# A minibinder for the bacterial phosphoesterase HXTX

The target is a bacterial phosphoesterase, HXTX, or possibly one domain of it. The binder is a helical protein of 77 residues.

Target sequence: MKTLHPLILTAKIADADLQPFDDLRQKHFPPDRNFLRAHLTMFHRLPGEYIDKIIEDLQDVAEVHSATAEVSGIRHLGAGVAFTITSPELLEIHLRLKQVWRPWLGGQDMQKWQPHITIQNKVSRTTADATYQKLAAEFRPHSIEIVGLDLWRYMGGPWEHNTSQAFRPWLDR

Starting binder: QELSLAERFELIDNMAAELFKGTDIFAEAAGNPDAAAEDFRQAVRENMTPEARELMERLGLKSPDEAAAEFREFLRQ

Predicted complex (target, then binder):
Amino acid sequence: MKTLHPLILTAKIADADLQPFDDLRQKHFPPDRNFLRAHLTMFHRLPGEYIDKIIEDLQDVAEVHSATAEVSGIRHLGAGVAFTITSPELLEIHLRLKQVWRPWLGGQDMQKWQPHITIQNKVSRTTADATYQKLAAEFRPHSIEIVGLDLWRYMGGPWEHNTSQAFRPWLDR
Amino acid sequence: QELSLAERFELIDNMAAELFKGTDIFAEAAGNPDAAAEDFRQAVRENMTPEARELMERLGLKSPDEAAAEFREFLRQ
């Protein structure tokens, strides 16, 4: 049986690095469809009944230093726009968790993970084209800091934050 | 061959993953499942792939409307 309150895993981005994406999301995401802040999803649907095991697994993989990720591109979603994120460290964490959680994963999580931060969706193709052209013209690759993992519970609409697992600060390397 | 409810949910999940590559299905469904089902209907109409068509045939779904109804039921889980 599928879980009643599935869990979502996101990468925790340092607040100062997340804010520009959240500002873009507030500007470009239709207000009547925008219930979330900007985020970087790692796993879309995990079984809520196994939350204790999932938290344990997160604690195990979170014994790492914070990582730099690159905002490496912009991607047209058809009905919106996202920024592409590249991080070898985060990819390694994702692959470790995917191996452990494989029997639980749904279709979206079994595909090759393409990390991204969506700032617009659910608009017409014409609107998405315009946003894409503008943002692509202004785009410059840059770095953001990944400081941990956030676990959320899907409550039939909004996400309820459950726990965070912090990485070690990169300042002591 | 008749599919169990769980088998149907697995197939609709795979179909959604195919049609919504690069988006967060549950983030997009947050707070508005009927709108998410409408988005699925439009994806079936506009963005079919050979893999998604095969899944739709296995589900016995013959229209975007039927696919959207099945997806709406999946989201209620």

The target's site includes the polar residues H39, T41 and H44, the basic side chains R33, R45 and K122, the aromatics Y154 and W159, and the stretch from G106 to Q108. Nothing here is measured; structures and outcomes alike are computed.

All mutations are in the binder. Each mutant is made from, and compared with, the best design so far, called the parent.

## L5E

L5, in the binder's first helix, has no steady contact with the target. Due to L5E, the predicted interaction is greatly reinforced, and the mutant becomes the parent.

E5 forms a salt bridge with target K2, while binder F9 now packs against target M1, K2 and R45. The added charge probably helps draw this helix toward the target's basic N-terminus.

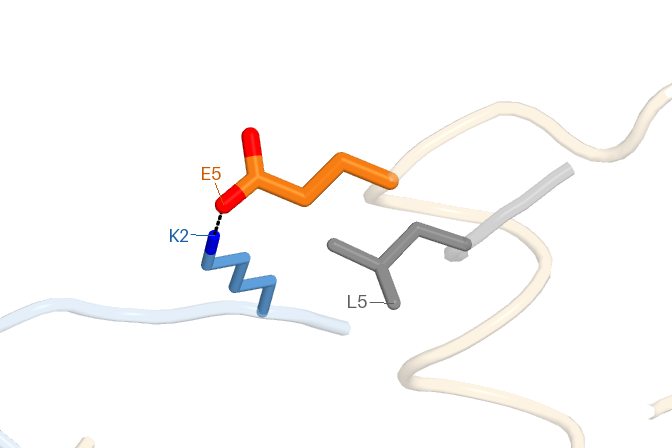
L5E near target K2, with the old side chain gray, the new one orange and target residues blue. The close-ups each come from a single predicted structure, whose polar contacts are dashed; the text follows the consensus of the predictions, so the two can differ.

## F9E/D13N

One turn along, F9 lies against target M1, K2 and R45. D13 touches target G106 and hydrogen-bonds to the backbone of G107. For binding to the target, F9E/D13N is predicted to be beneficial, and both mutations are kept.

E9 pairs with target R45, touches K2 and hydrogen-bonds to the T3 backbone. N13 makes only glancing contact, and binder N14 takes over the bond to G107. An acid plausibly suits these basic surroundings, though either mutation could be responsible.

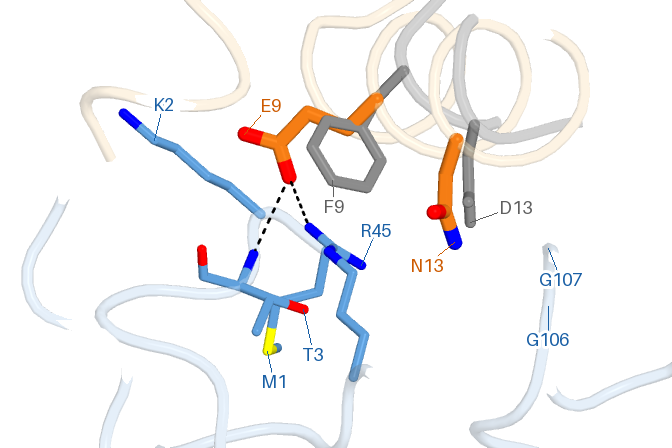
F9E/D13N with target M1, K2, T3, R45, G106 and G107.

## I25V/A35V

I25, in the second helix, packs against target Q108 and binds it through its own backbone. A35, in the third, touches target R33. The computed binding call for I25V/A35V is essentially no change, so the parent stays.

Both valines preserve the old contacts, and binder A29 and L75 now reach target Y154. The similar, branched side chain at 25 seems to serve as well as isoleucine.

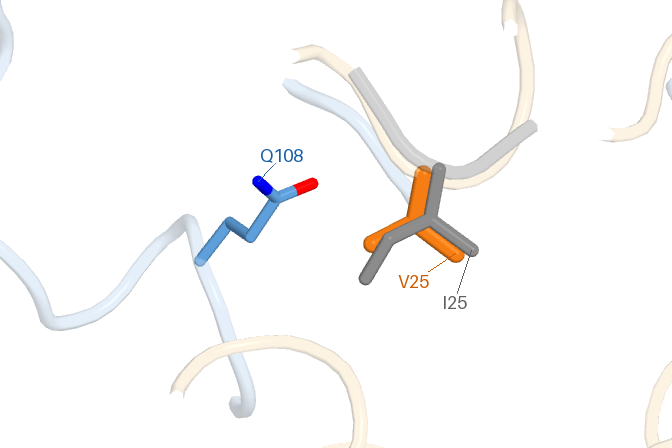
I25V beside target Q108.

## E28L/A35G

In the parent, E28 hydrogen-bonds to target N121 and rests against K122, while A35 touches R33. Given E28L/A35G, the model expects improved binding, and this mutant is the new parent.

L28 still lies against target K122, G35 only grazes R33, and binder T23 picks up the bond to N121. Some contacts near the target's N-terminus fade. Leucine may suit the hydrocarbon stem of the lysine, but its contribution cannot be separated from that of the glycine.

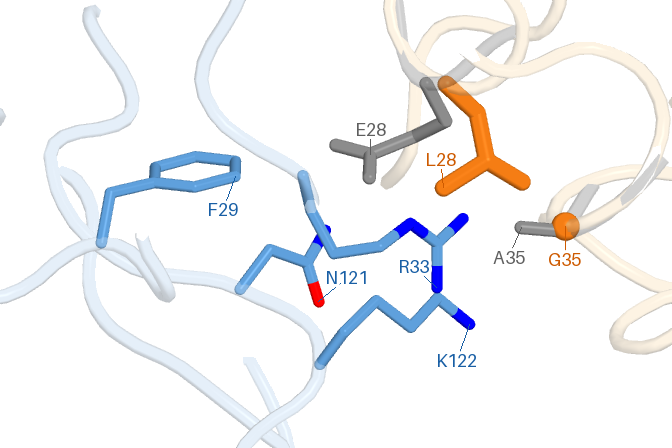
E28L/A35G with target F29, R33, N121 and K122.

## A27G/L28E

A27 sits against target W159, and L28 against K122. Due to A27G/L28E, the modelled interaction is undermined, and neither mutation is kept.

E28 makes a salt bridge with target K122, but G27 scarcely reaches L36 or W159, and binder T23 loses its bond to N121. The new ion pair apparently fails to repay the lost nonpolar packing. Glycine may also loosen the helix.

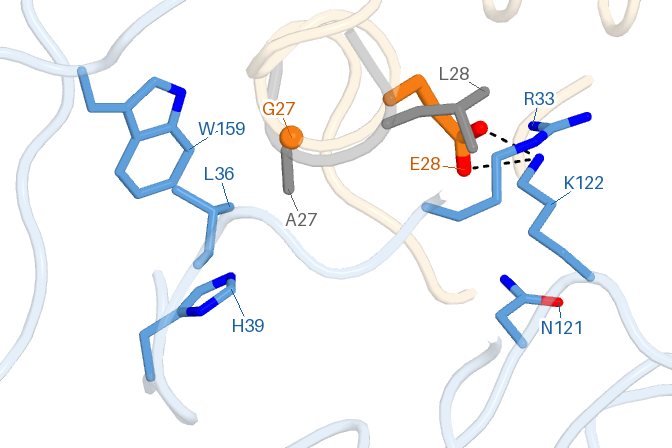
A27G/L28E among target R33, L36, H39, N121, K122 and W159.

## N13D/A27D

N13 brushes target R45, G106 and G107, and A27 packs on W159. For binding, N13D/A27D is predicted to be strongly detrimental, and the parent stands.

D13 touches target G107, while D27 turns to target R25, forming a salt bridge, and contacts F29. Binder F26 packs against W159 but loses P6, R45 and Y154. A charge at 27 may pull its aromatic neighbour out of place, although N13D could contribute.

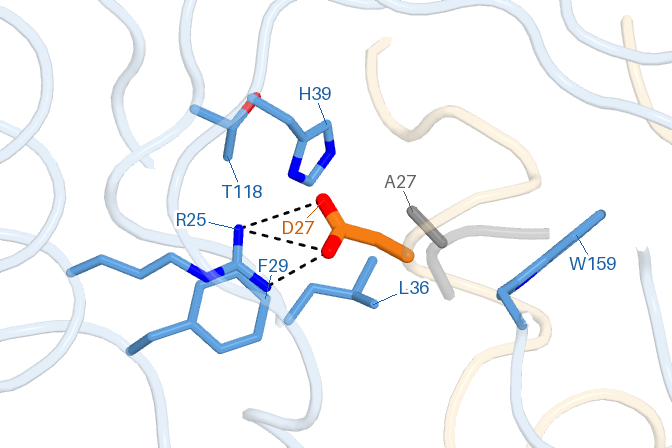
A27D with target R25, F29, L36, H39, T118 and W159.

## K21L/F74W

K21, in a binder loop, makes only faint contact with target Q111. F74, in the last helix, packs against target R45. The predicted binding call for K21L/F74W is a large loss, and the pair is dropped.

The mutant cannot be placed reliably on the target. A larger ring might crowd R45, but the contacts do not show which mutation matters.

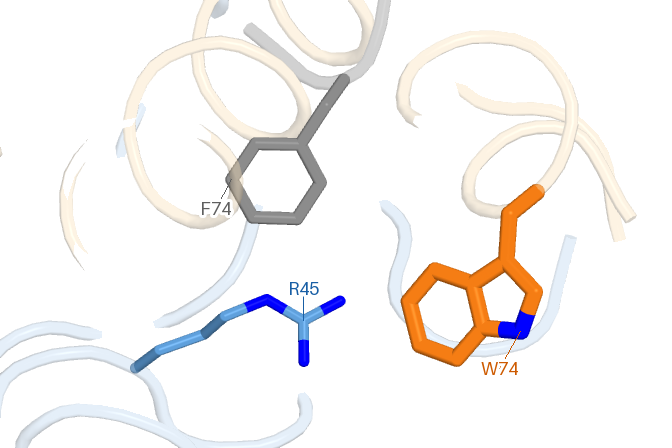
F74W overlaid on the parent's pose, beside target R45.

## F26S

Binder F26 nestles among target P6, I8, R45 and Y154, and its backbone hydrogen-bonds to W159. Given F26S, the model expects sharply diminished binding, so phenylalanine stays.

No dependable complex emerges. Serine could still offer the backbone bond, so the likely cause is the loss of the ring that fills this largely nonpolar pocket.

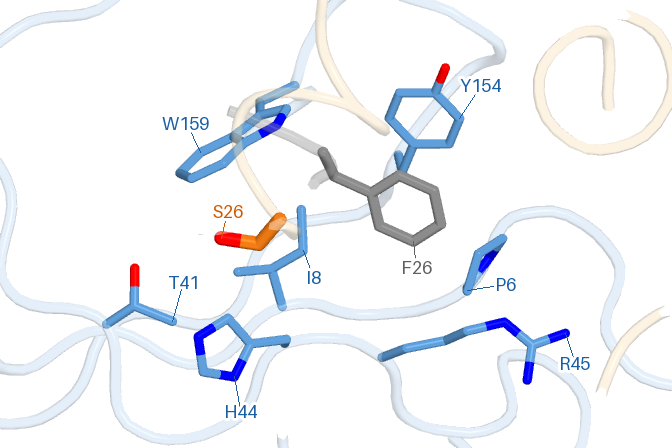
F26S overlaid on the parent's pose, with target P6, I8, R45, Y154 and W159.

## F26Y/A36K

F26 occupies that same pocket, while A36, in the third helix, just reaches target R33. Due to F26Y/A36K, the predicted interaction is severely undermined, and the parent is retained.

The binding mode becomes uncertain. The pocket may have no room or partner for a hydroxyl, and a lysine near target R33 could be repelled. Either might suffice.

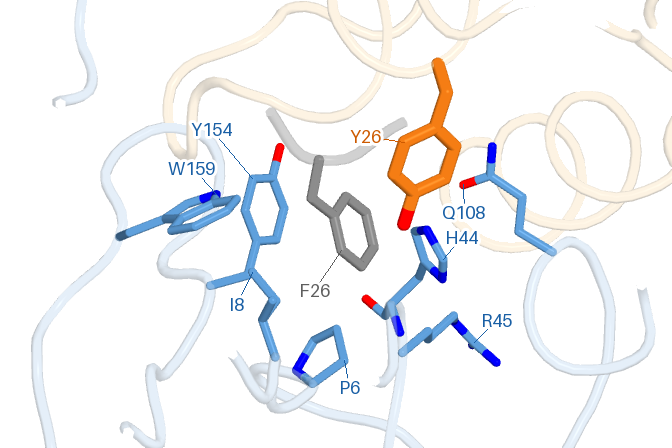
F26Y overlaid on the parent's pose, with target P6, I8, R45, Y154 and W159.

## E5F/F26E

In the current parent, E5 no longer has a steady target contact, whereas F26 packs on target P6, I8, R45 and Y154. For binding, E5F/F26E is computed to be highly detrimental, and it is set aside.

The model finds no convincing arrangement. Burying a carboxylate in the phenylalanine's pocket is probably costly, though removing the acid at 5 may matter too.

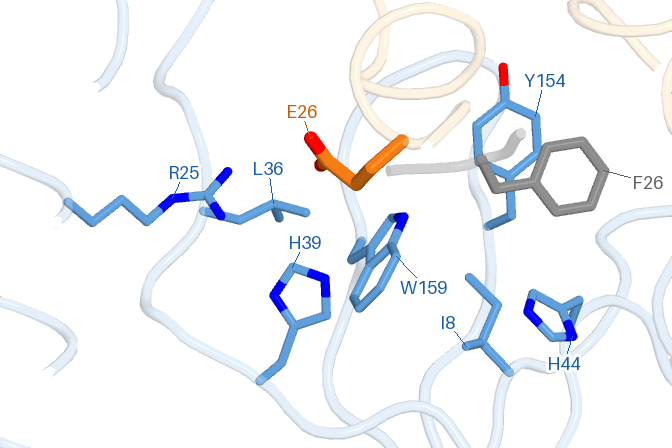
F26E overlaid on the parent's pose, with target I8, H44, Y154 and W159.

## N14S/D39W

N14 hydrogen-bonds to the backbone of target G107. Binder D39 forms a salt bridge with target R33 and touches K122. The modelled binding call for N14S/D39W is a heavy loss, leaving the parent in place.

The mutant's position is unresolved. Serine may be too short to reach G107, and tryptophan puts neutral bulk where an acid complemented a basic patch.

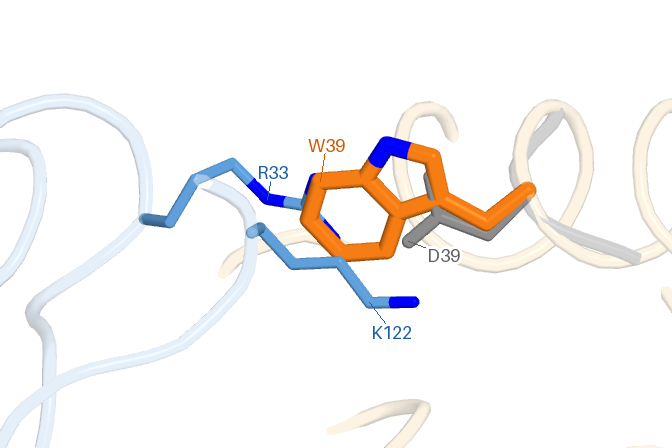
D39W overlaid on the parent's pose, with target R33 and K122.

## E5Y/I25Q

E5 lacks a lasting partner, and I25 both packs against and hydrogen-bonds to target Q108. Given E5Y/I25Q, the model expects greatly diminished binding, and neither mutation goes forward.

Here too there is no trustworthy pose. Flexible, polar glutamine may pack less well than isoleucine or valine, but the simultaneous loss of charge at 5 leaves the cause open.

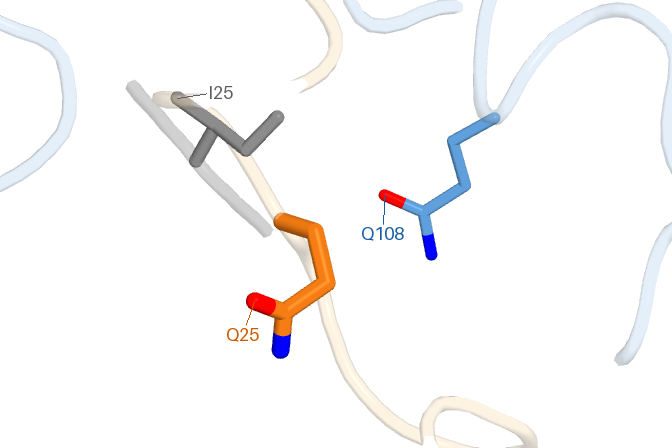
I25Q beside target Q108.

## N13H

N13 lies at the fringe of target R45, G106 and G107. Due to N13H, the predicted interaction is badly undermined, so asparagine remains.

H13 packs against target R45 and G107, showing that more contact need not mean a better design. The ring may be too bulky for this gap, but the contacts alone do not explain so large an effect.

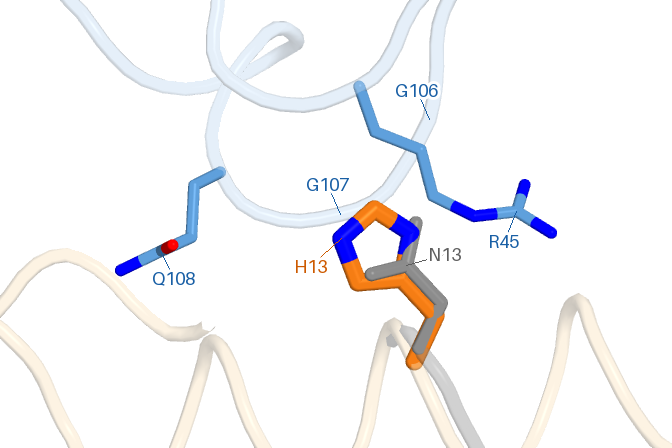
N13H with target R45, G106, G107 and Q108.

## G35E/Q77M

G35 grazes target R33. Q77, the binder's last residue, touches target P6 and makes a backbone hydrogen bond to H5. For binding, G35E/Q77M is predicted to be detrimental, and the parent is unchanged.

E35 gains a salt bridge with target R33 but also approaches the like charge of D32. M77 keeps the P6 contact and loses the H5 bond. Repulsion, the missing bond or both may outweigh the new ion pair.

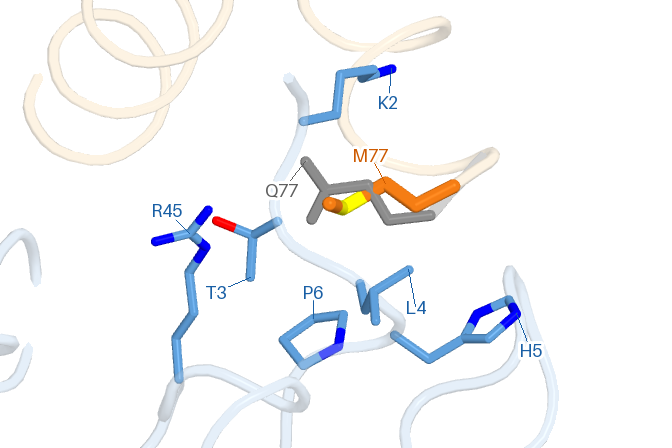
Q77M with target L4, H5, P6 and R45.

## T23Y/I25Y

T23, in the loop before the second helix, hydrogen-bonds to target N121. Both T23 and I25 bind target Q108 through their backbones. The computed binding call for T23Y/I25Y is a large loss, and the mutant is discarded.

Y23 reaches target L77 but exchanges the N121 bond for packing, and Y25 loses the backbone bond to Q108. Between them, binder D24 loses its packing on target T41 and its bond to H44. The bulky rings probably displace this loop.

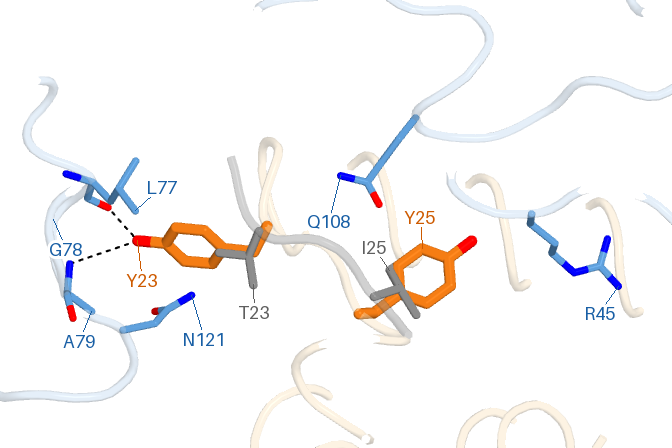
T23Y/I25Y with target R45, L77, Q108 and N121.

## F26H

F26 contacts target P6, I8, R45 and Y154. Given F26H, the model expects much weaker binding, and the parent is kept.

The complex can no longer be modelled with confidence. Histidine is aromatic but smaller and more polar. Together with the serine, tyrosine and glutamate mutants, this suggests that the pocket prefers a wholly nonpolar ring.

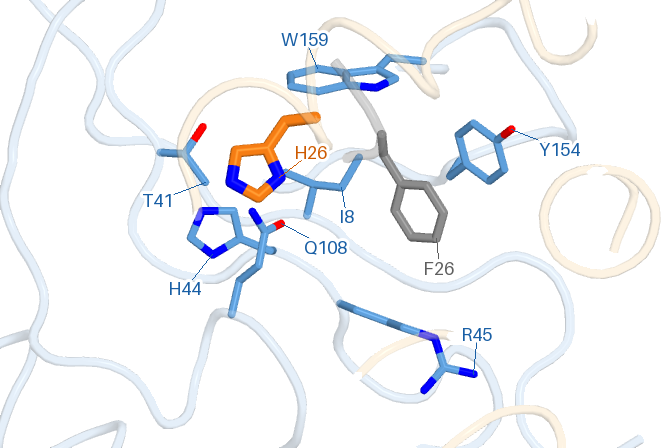
F26H overlaid on the parent's pose, with target I8, H44, R45, Y154 and W159.

## D24P/G35S

D24 packs against and hydrogen-bonds to target T41 and H44, while G35 lightly touches R33. Due to D24P/G35S, the modelled interaction is deeply undermined, and neither mutation is adopted.

No reliable pose results. Proline removes the carboxylate and constrains the loop, making it the likelier cause, especially as alanine and valine are accommodated at 35. Neither mutation is tested alone.

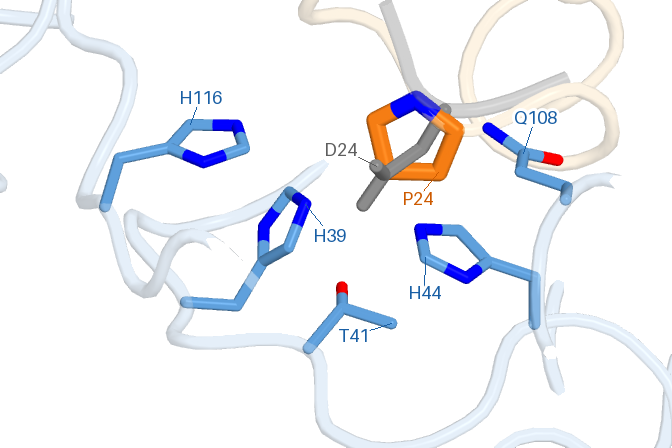
D24P with target H39, T41, H44, Q108 and H116.

## The resulting design

The best design carries L5E/F9E/D13N/E28L/A35G. It is predicted to bind far better than the starting design, with a confidently modelled interface.

Final binder: QELSEAEREELINNMAAELFKGTDIFALAAGNPDGAAEDFRQAVRENMTPEARELMERLGLKSPDEAAAEFREFLRQ

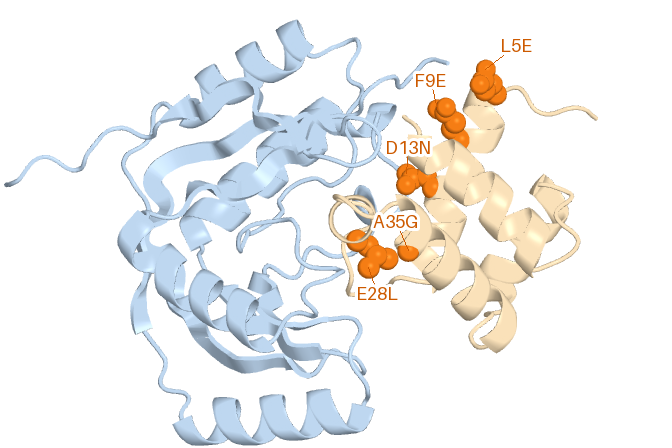
The final complex, with the target pale blue, the binder pale orange and the changed side chains as orange spheres.

## What the target asks of a binder

The predictions favor an interface built on binder positions 23 to 28. T23 bonds to target N121 and Q108, D24 to T41 and H44, and a branched nonpolar residue at 25 meets Q108. Phenylalanine at 26 fills the pocket of target P6, I8, R45 and Y154, with alanine at 27 against W159 and leucine at 28 along K122.

Around this core, they favor acids at binder 9 and 39, facing target R45 and R33, and glutamate at 5, although its salt bridge does not persist. Asparagines at 13 and 14 lie beside target G107, glycine at 35 beside R33, and F74 against R45. Many of these preferences rest on paired mutations and are tentative.

The models argue against polar replacements at 26, histidine at 13, and bulky rings or proline at 23 to 25. Extra salt bridges from 27, 28 or 35 all come with weaker predicted binding, so a new ion pair seems worthwhile only if the surrounding packing and hydrogen bonds survive.